The target was a GntR family transcriptional regulator from Caldicellulosiruptor.

Target sequence: MIEFNPNVPIYLQVLEYLKKQIISGKIRPGEKLPSVREMAQKFNINPNTAQRVFQELEREGLSKTERGIGNFVTSDTKLIHDLKEKMAEKIIEDFILAMKEIGYDQQEILNLLNEKLNGEE

Starting nanobody sequence: QVQLQESGGGLVQAGGSLRLSCAASGSNFSTRDYGWYRQAPGKEREFVATITDDGDTYYADSVKGRFTISRDNAKNTVYLQMNSLKPEDTAVYYCAVGSLFFFLLFGGRFYWGQGTQVTVSS

Folding the sequences together gives this model.
Amino acid sequence: MIEFNPNVPIYLQVLEYLKKQIISGKIRPGEKLPSVREMAQKFNINPNTAQRVFQELEREGLSKTERGIGNFVTSDTKLIHDLKEKMAEKIIEDFILAMKEIGYDQQEILNLLNEKLNGEE
Amino acid sequence: QVQLQESGGGLVQAGGSLRLSCAASGSNFSTRDYGWYRQAPGKEREFVATITDDGDTYYADSVKGRFTISRDNAKNTVYLQMNSLKPEDTAVYYCAVGSLFFFLLFGGRFYWGQGTQVTVSS
Repeated sequence: MIEFNPNVPIYLQVLEYLKKQIISGKIRPGEKLPSVREMAQKFNINPNTAQRVFQELEREGLSKTERGIGNFVTSDTKLIHDLKEKMAEKIIEDFILAMKEIGYDQQEILNLLNEKLNGEE
Repeated sequence: QVQLQESGGGLVQAGGSLRLSCAASGSNFSTRDYGWYRQAPGKEREFVATITDDGDTYYADSVKGRFTISRDNAKNTVYLQMNSLKPEDTAVYYCAVGSLFFFLLFGGRFYWGQGTQVTVSS
């Protein structure tokens, strides 16, 4: 269950959550998405908010509406892969900013990452 | 380090317009996401708009259709064009750098400017 930040529009929070599910593969390419009503119930949100989420997904090319059938995640696996790479880049950029704020330089960041990744278990 | 400096605030009559600017320092402007947030006295800082590195824009419902966020990569500057201003738009407006995706889903944070005051008189 998503705990919503009260200072960010709910539709954006649901949108970013669904993007995460799509890029991680928990929602697969070509998969049928819940109806507006089902989405609203799942996230405990207003149906108008759920409709806004679907509109934004479609505008970004991540879903398509098949009239009389429903909404589907794109089958364009290249688009999904490109989204995953872009989101990974943004996570890395924010991480680097945070590390530099506490005084790490580029080489120190690389060294620490290497240590943590090799010691992960 | 990233530094953000907002400008363009002031006093304006309801129905008027203002354009806010956010000058960003740093060599990575074109690859970063930026946003505008606002904080009225006694309230929490709230989302206004965001623009991604690719130029995609998102708005709070209360400002959609009236406000436009934009960026100029050559000038390392983010703008907020505010039209049809209302007294409830009165707030300190803060520029932010950071990914909304990372903030919302992974406990990331934004880096903030010092803010610029916007006052809309009725």

All structures and outcomes here were computed, by predicting each complex and assessing its interface, rather than measured.

## Mutant 1

The starting nanobody served as the first template, and Thr52Glu, in CDR2, scored below it. Thr52 had only grazed target Lys90. The glutamate formed a salt bridge with target Lys86 but sat near the like charge of target Glu16, and binder Asp53 lost its own bridge to Lys86. Binder Val2 and Asp33 also lost packing, so the new charge probably cost more than it supplied.

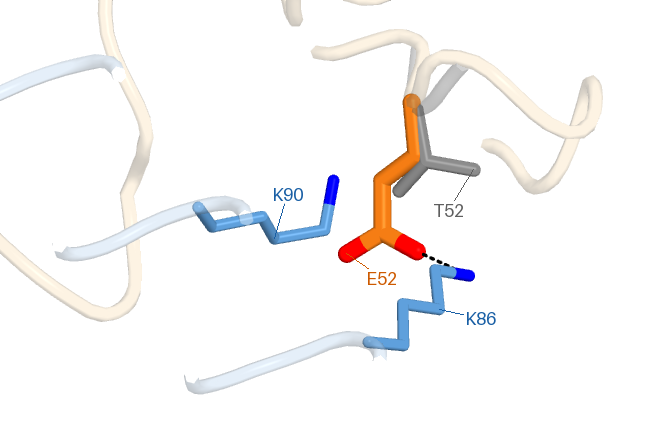
Thr52Glu with target Lys86 and Lys90, showing the old side chain in gray, the new one in orange and target residues in blue. Here and below, any dashes link polar atoms that lie close in one sampled model; a bond that most other predictions lack is treated as absent in the text.

## Mutant 2

Combining Asp33Gly, Tyr59Glu, Phe101Gly and Phe102Gly gave a large predicted loss, with no reliable binding orientation. In the template, binder Asp33 had paired with target Lys90, and the binder's Tyr59 backbone had hydrogen-bonded to target Tyr11. Both CDR3 phenylalanines had rested against target Ile91. Glycine removes side-chain contacts and loosens loops, but no single change could be blamed.

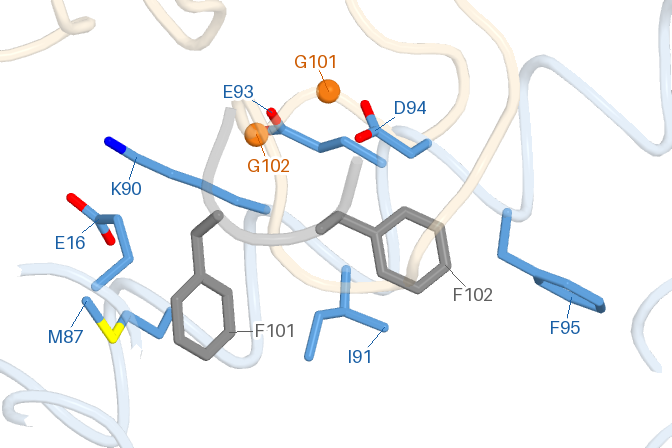
Phe101Gly and Phe102Gly, overlaid on the template's pose, with target residues including Glu16, Met87, Ile91 and Asp94.

## Mutant 3

Arg32Ile, in CDR1, was predicted to be very harmful, leaving the nanobody's placement uncertain. The arginine had made only marginal contact with target Glu93 and Leu97, too little to explain the result. A branched, nonpolar side chain may have suited this loop or its acidic surroundings poorly.

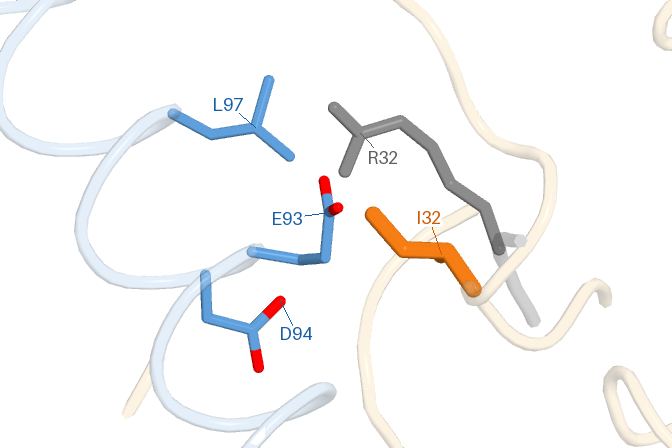
Arg32Ile with target Glu93, Asp94 and Leu97.

## Mutant 4

With Leu100Ile, in CDR3, predicted binding was weaker. Leucine had lain against Leu12 on a target helix, whereas isoleucine merely brushed it. Binder Phe103 gained contact with target Asn5, but binder Glu44, Phe47 and Ser99 lost contacts with target Asn7, Val8 and Lys90, respectively. Moving the side-chain branch nearer the backbone apparently disturbed the wider fit.

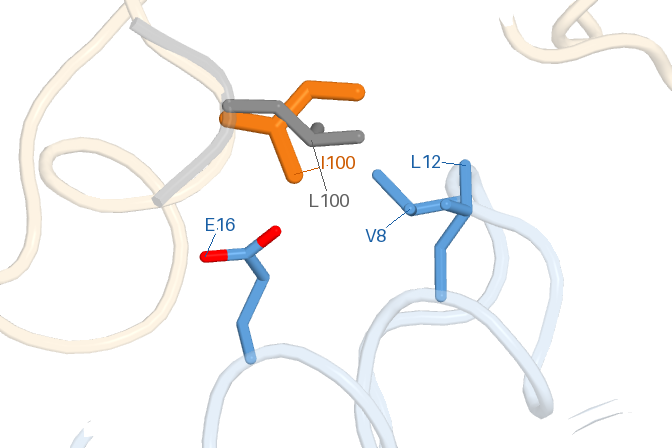
Leu100Ile with target Val8, Leu12 and Glu16.

## Mutant 5

Thr31His, Asp53Trp, Leu105Trp and Phe106Trp together scored far below the template, and no convincing complex emerged. Binder Thr31 had hydrogen-bonded to target Glu93, and binder Asp53 had bridged to target Lys86 and Lys90. In CDR3, Leu105 and Phe106 had leaned on target Lys20. Lost charge pairing and crowding by the tryptophans were both plausible causes.

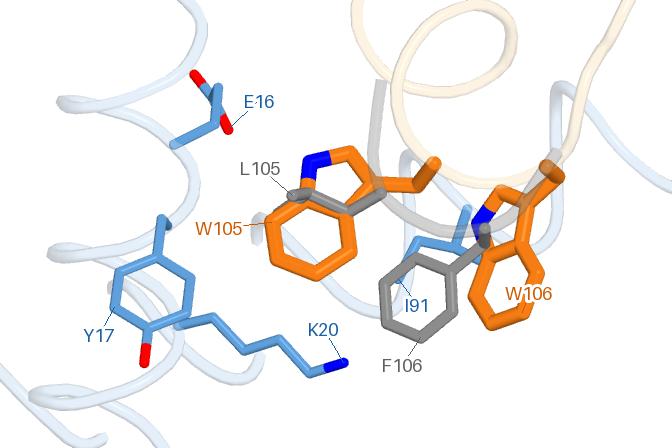
Leu105Trp and Phe106Trp with target Glu16, Tyr17, Lys20 and Ile91.

## Mutant 6

The pair Asp33Tyr and Phe102Asn produced a large predicted loss and could not be placed reliably. The first change removed CDR1's acidic partner for target Lys90. The second put a small polar amide where a CDR3 ring had covered target Ile91 and Asp94. Either could have been responsible.

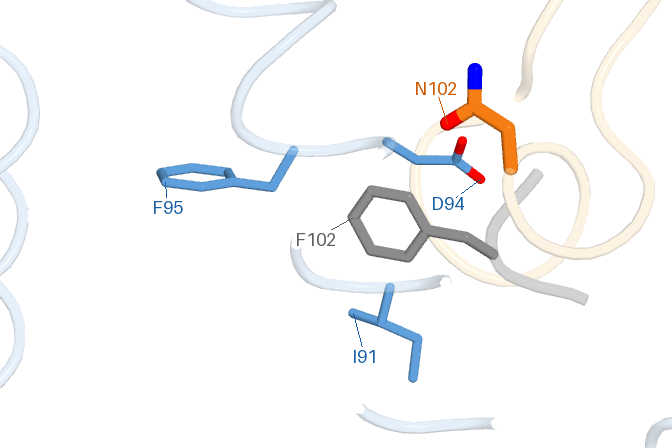
Phe102Asn with target Ile91, Asp94 and Phe95.

## Mutant 7

When Asp33Tyr was paired with Thr52Leu, predicted binding was again much weaker, and the orientation was uncertain. Both original residues had faced target Lys90, Asp33 through a salt bridge and Thr52 only loosely. The recurrence of Asp33Tyr suggested that the charge mattered, although this change was never tested alone.

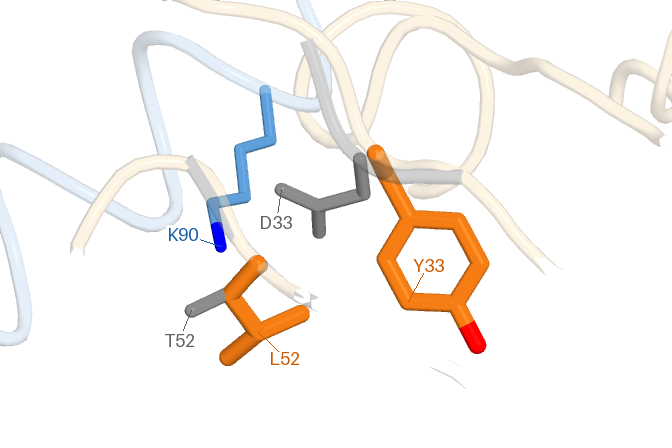
Asp33Tyr and Thr52Leu, overlaid on the template's pose, with target Lys90.

## Mutant 8

The CDR3 changes Gly98Thr, Leu100Tyr, Phe102His and Tyr111Phe were jointly predicted to be very harmful. Binder Leu100, Phe102 and Tyr111 had met the nonpolar target residues Leu12, Ile91 and Leu97, respectively, while binder Gly98 lay near target Asp94. Added bulk or polarity may have spoiled the loop's fit, but there was no dependable structure to show how.

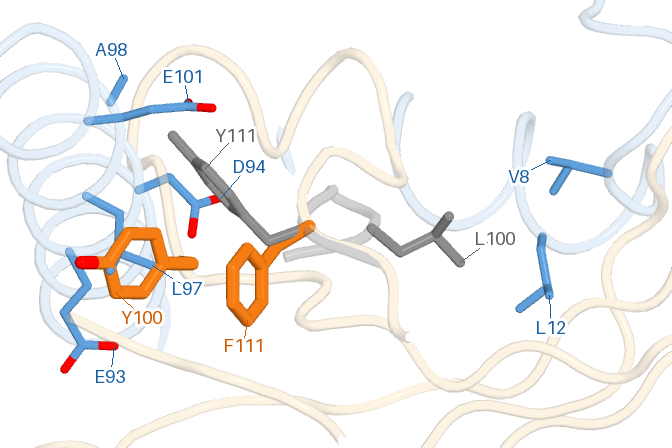
Tyr111Phe and Leu100Tyr, overlaid on the template's pose, with target residues including Val8, Leu12, Leu97 and Glu101.

## Mutant 9

A mutant carrying Thr31Ser, Asp33Trp, Phe106Tyr and Tyr111Arg scored far below the template and had no well-defined binding mode. Once more, the binder lost an acid that had paired with target Lys90. It also lost the ring that had lain across target Leu97 and Glu101. Arginine could in principle pair with that glutamate, but any such benefit did not rescue the combination.

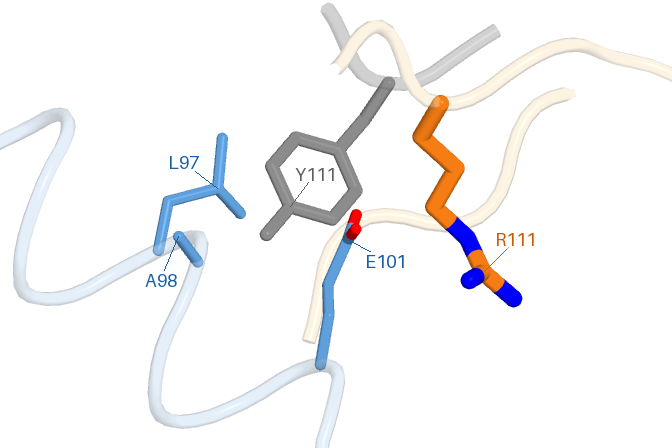
Tyr111Arg with target Leu97, Ala98 and Glu101.

## Mutant 10

Thr52His, Asp53Leu, Ser99Ile and Leu104Trp brought a large predicted loss, without a trustworthy model of the complex. Leucine could not replace the salt bridges from binder Asp53 to target Lys86 and Lys90. In CDR3, Ser99 had sat against target Lys90, and Leu104 against target Val8, Gln13 and Glu16, where larger side chains may have lacked room.

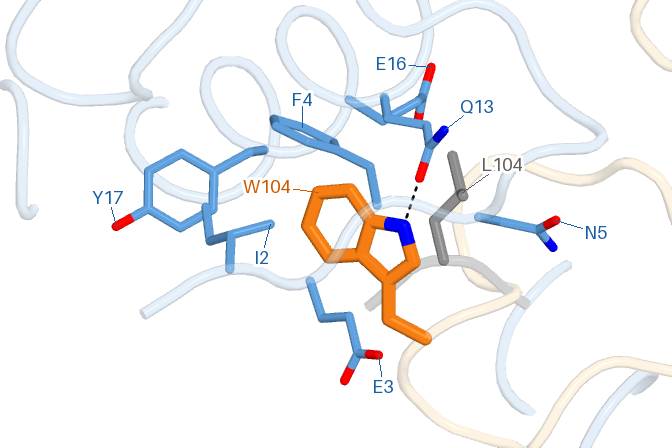
Leu104Trp with target residues including Asn5, Gln13, Glu16 and Tyr17.

## Mutant 11

Asp56Leu and Tyr58Arg, both in CDR2, were together predicted to be helpful. Asp56 had scarcely reached target Arg59, whereas leucine settled against Arg59 and Glu60 on the same helix. Arg58 kept the tyrosine's contact with target Leu12 and replaced its hydrogen bond to Glu60 with salt bridges to target Glu56 and Glu60, despite lying near the positive Arg59.

Closer packing, removal of an acid near the glutamates, or the new charge pairs could each have contributed. This mutant became the template.

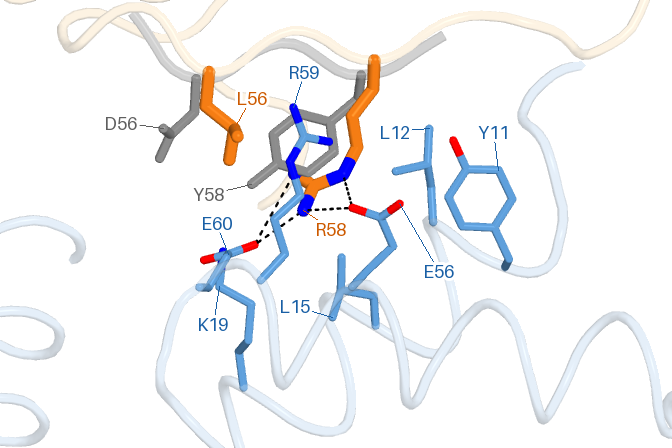
Tyr58Arg and Asp56Leu with target residues including Leu12, Glu56, Arg59 and Glu60.

## Mutant 12

The reversion Arg58Tyr, combined with Phe101Ala, Phe102Ile and Leu104Ile, gave a predicted gain. Binder Tyr58 gave up the arginine's salt bridges, regained its hydrogen bond to target Glu60 and contacted target Leu12 and Leu15. In CDR3, Ala101 retained only target Glu16 from the phenylalanine's broad footprint, while Ile102 added target Lys90 and Ile104 added target Leu12.

Nearby, binder Leu105 reached target Met87, formerly contacted by Phe101, and the backbone of binder Arg109 took over from Ser99 in hydrogen bonding to target Asp94. The loop seemed to have repacked around smaller side chains, though no change could be credited alone. This mutant, still carrying Leu56, became the template.

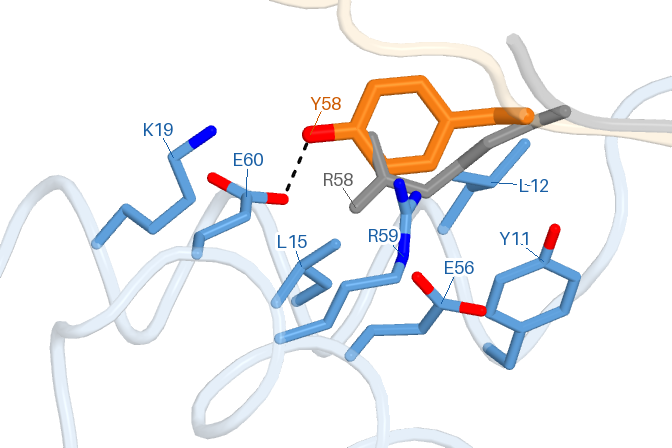
Arg58Tyr with target residues including Leu12, Leu15, Glu56 and Glu60.

## Mutant 13

With Thr57Tyr, Tyr58Leu, Phe103His and Arg109Tyr, predicted binding was much weaker. In CDR2, position 57 lost its backbone hydrogen bond to target Arg59, and Leu58 kept target Leu12 but lost Leu15 and Glu60. In CDR3, position 103 remained peripheral, while Tyr109 retained neither the backbone hydrogen bond to target Asp94 nor the salt bridge to target Glu101. Losing polar anchors in both loops was a likely cause.

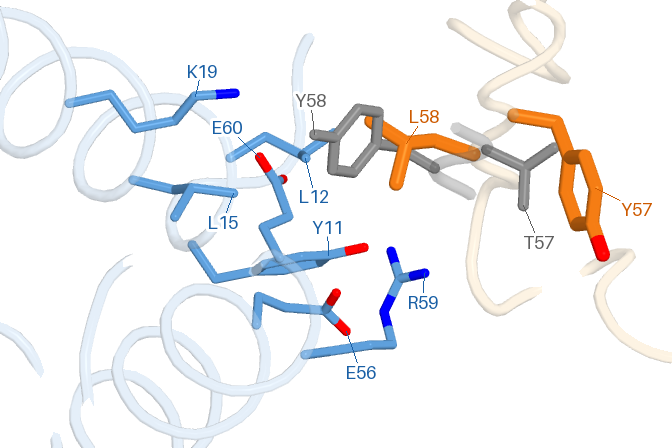
Tyr58Leu and Thr57Tyr with target residues including Leu12, Leu15, Arg59 and Glu60.

## Mutant 14

Phe110Leu, in CDR3, scored above the template and was carried forward. Neither side chain made consistent contact with the target, so the contacts did not explain the gain. An indirect effect on the loop's shape was one possibility.

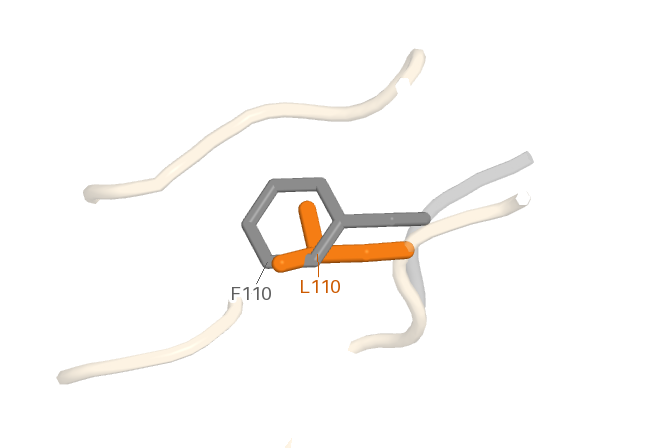
Phe110Leu, with no target residue near enough to be drawn.

## Mutant 15

Tyr58His, Ile104Tyr, Phe106Asn and Gly108Ala amounted to a large predicted loss, and the binding geometry became uncertain. Binder Tyr58 and Ile104 had both lain against target Leu12, binder Phe106 had covered target Lys20 and Ile91, and binder Gly108 had skimmed target Asp94. Altering size and polarity at these sites probably disrupted nonpolar packing, although the effects could not be separated.

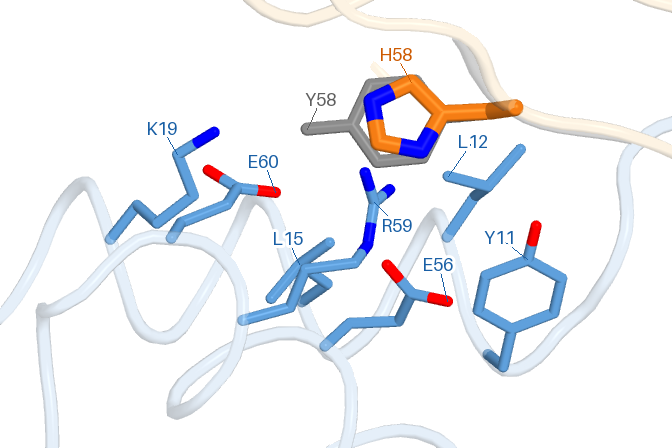
Tyr58His, overlaid on the template's pose, with target residues including Leu12, Leu15 and Glu60.

## Mutant 16

Arg32Gln was predicted to be harmless, scoring about level with the template, which was retained. In this template, the CDR1 arginine formed a salt bridge with target Glu93. Glutamine made only glancing contact there, while binder Tyr58 gained a hydrogen bond to target Lys19. The contrast with Arg32Ile suggested that polarity or shape mattered more than charge, though the templates differed.

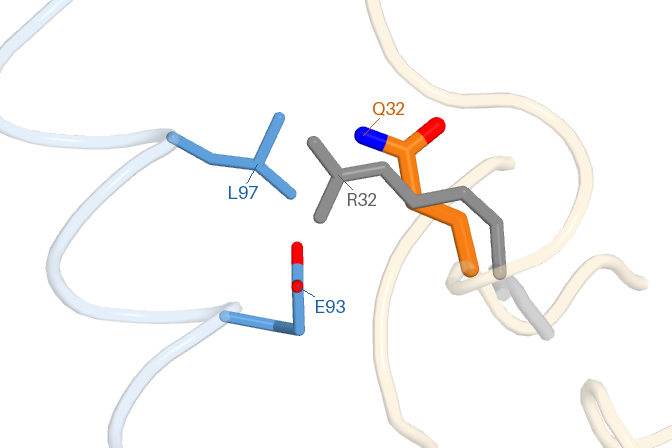
Arg32Gln with target Glu93 and Leu97.

## Mutant 17

The single CDR3 change Leu105Tyr made predicted binding much weaker. Leucine had nestled among target Glu16, Lys20 and Met87, but tyrosine kept only a light contact with Lys20. Neighboring binder Ile104 also lost its packing against target Leu12 and Glu16, and new contacts from binder Val2 and Tyr58 did not compensate. The larger, rigid ring probably failed to fit and displaced this stretch of the loop.

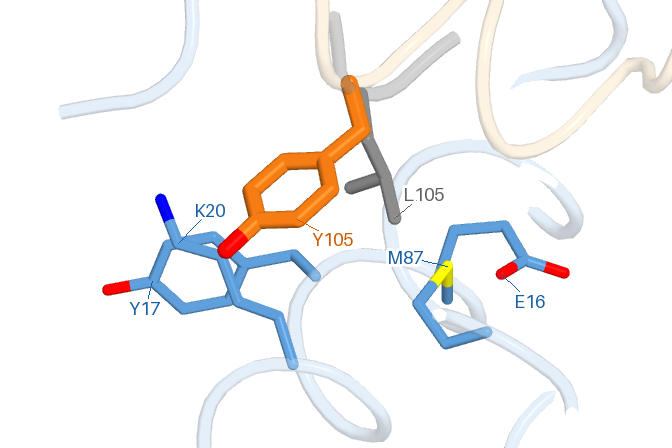
Leu105Tyr with target Glu16, Tyr17, Lys20 and Met87.

## Mutant 18

Together, Tyr58Phe, Ser99Pro, Leu100Gly and Leu105Ala were predicted to be very harmful, yielding no credible arrangement of the complex. Binder Phe58 lacked the hydroxyl for hydrogen bonding to target Glu60, and Ala105 shortened a side chain that had reached target Glu16, Lys20 and Met87. Adjacent proline and glycine residues may also have reshaped CDR3 near target Lys90 and Leu12.

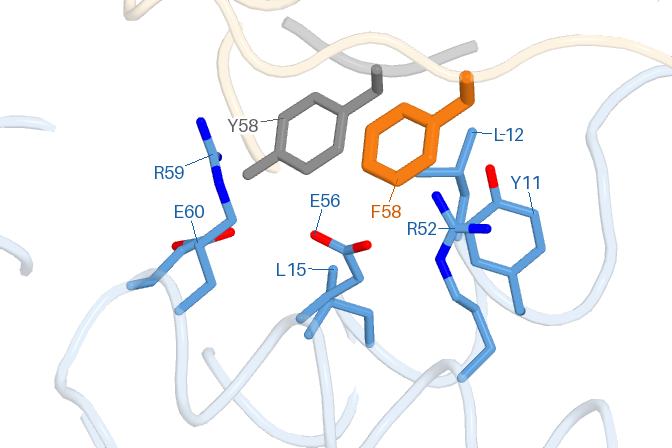
Tyr58Phe with target residues including Leu12, Leu15 and Glu60.

## The resulting design

Mutant 14 was the best overall and scored far above the starting nanobody. It carried Asp56Leu, Phe101Ala, Phe102Ile, Leu104Ile and Phe110Leu, with position 58 restored to tyrosine.

Final sequence: QVQLQESGGGLVQAGGSLRLSCAASGSNFSTRDYGWYRQAPGKEREFVATITDDGLTYYADSVKGRFTISRDNAKNTVYLQMNSLKPEDTAVYYCAVGSLAIFILFGGRLYWGQGTQVTVSS

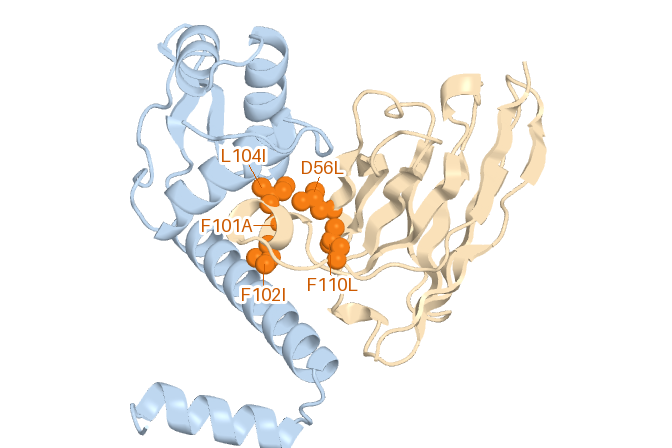
The whole final complex, with the target in pale blue, the binder in pale orange and side chains that differ from the start as orange spheres.

## What the predictions favored

The predictions favored a nonpolar CDR3 with well-matched side-chain sizes. Binder Ile104 lay against target Val8, Leu12, Gln13 and Glu16, while binder Ile102, Leu105 and Phe106 covered the helical surface around target Lys20, Met87 and Ile91. Alanine sufficed at binder position 101 alongside the accompanying changes, and leucine was preferred to phenylalanine at 110 without steady target contact.

Charged and polar partners completed the interface. Binder Asp33, Asp53 and Asp54 met the target's Lys86 and Lys90 patch, binder Asp61 paired with target Arg52, and binder Arg109 and Tyr111 engaged target Glu101. In CDR2, Leu56 rested against target Glu60, while Tyr58 hydrogen-bonded to that residue and covered target Leu12 and Leu15. The binder's framework residues Glu44 and Phe47 held the target loop at Asn7.

The clearest things to avoid came from single changes to the binder: isoleucine at 32 or 100, glutamate at 52 and tyrosine at 105. Removing the acid at 33 or 53, or placing a large aromatic residue at 104, accompanied large predicted losses, though only in combinations. Overall, the predictions favored keeping the acidic partners of the target's lysines and refining the nonpolar fit with compact side chains.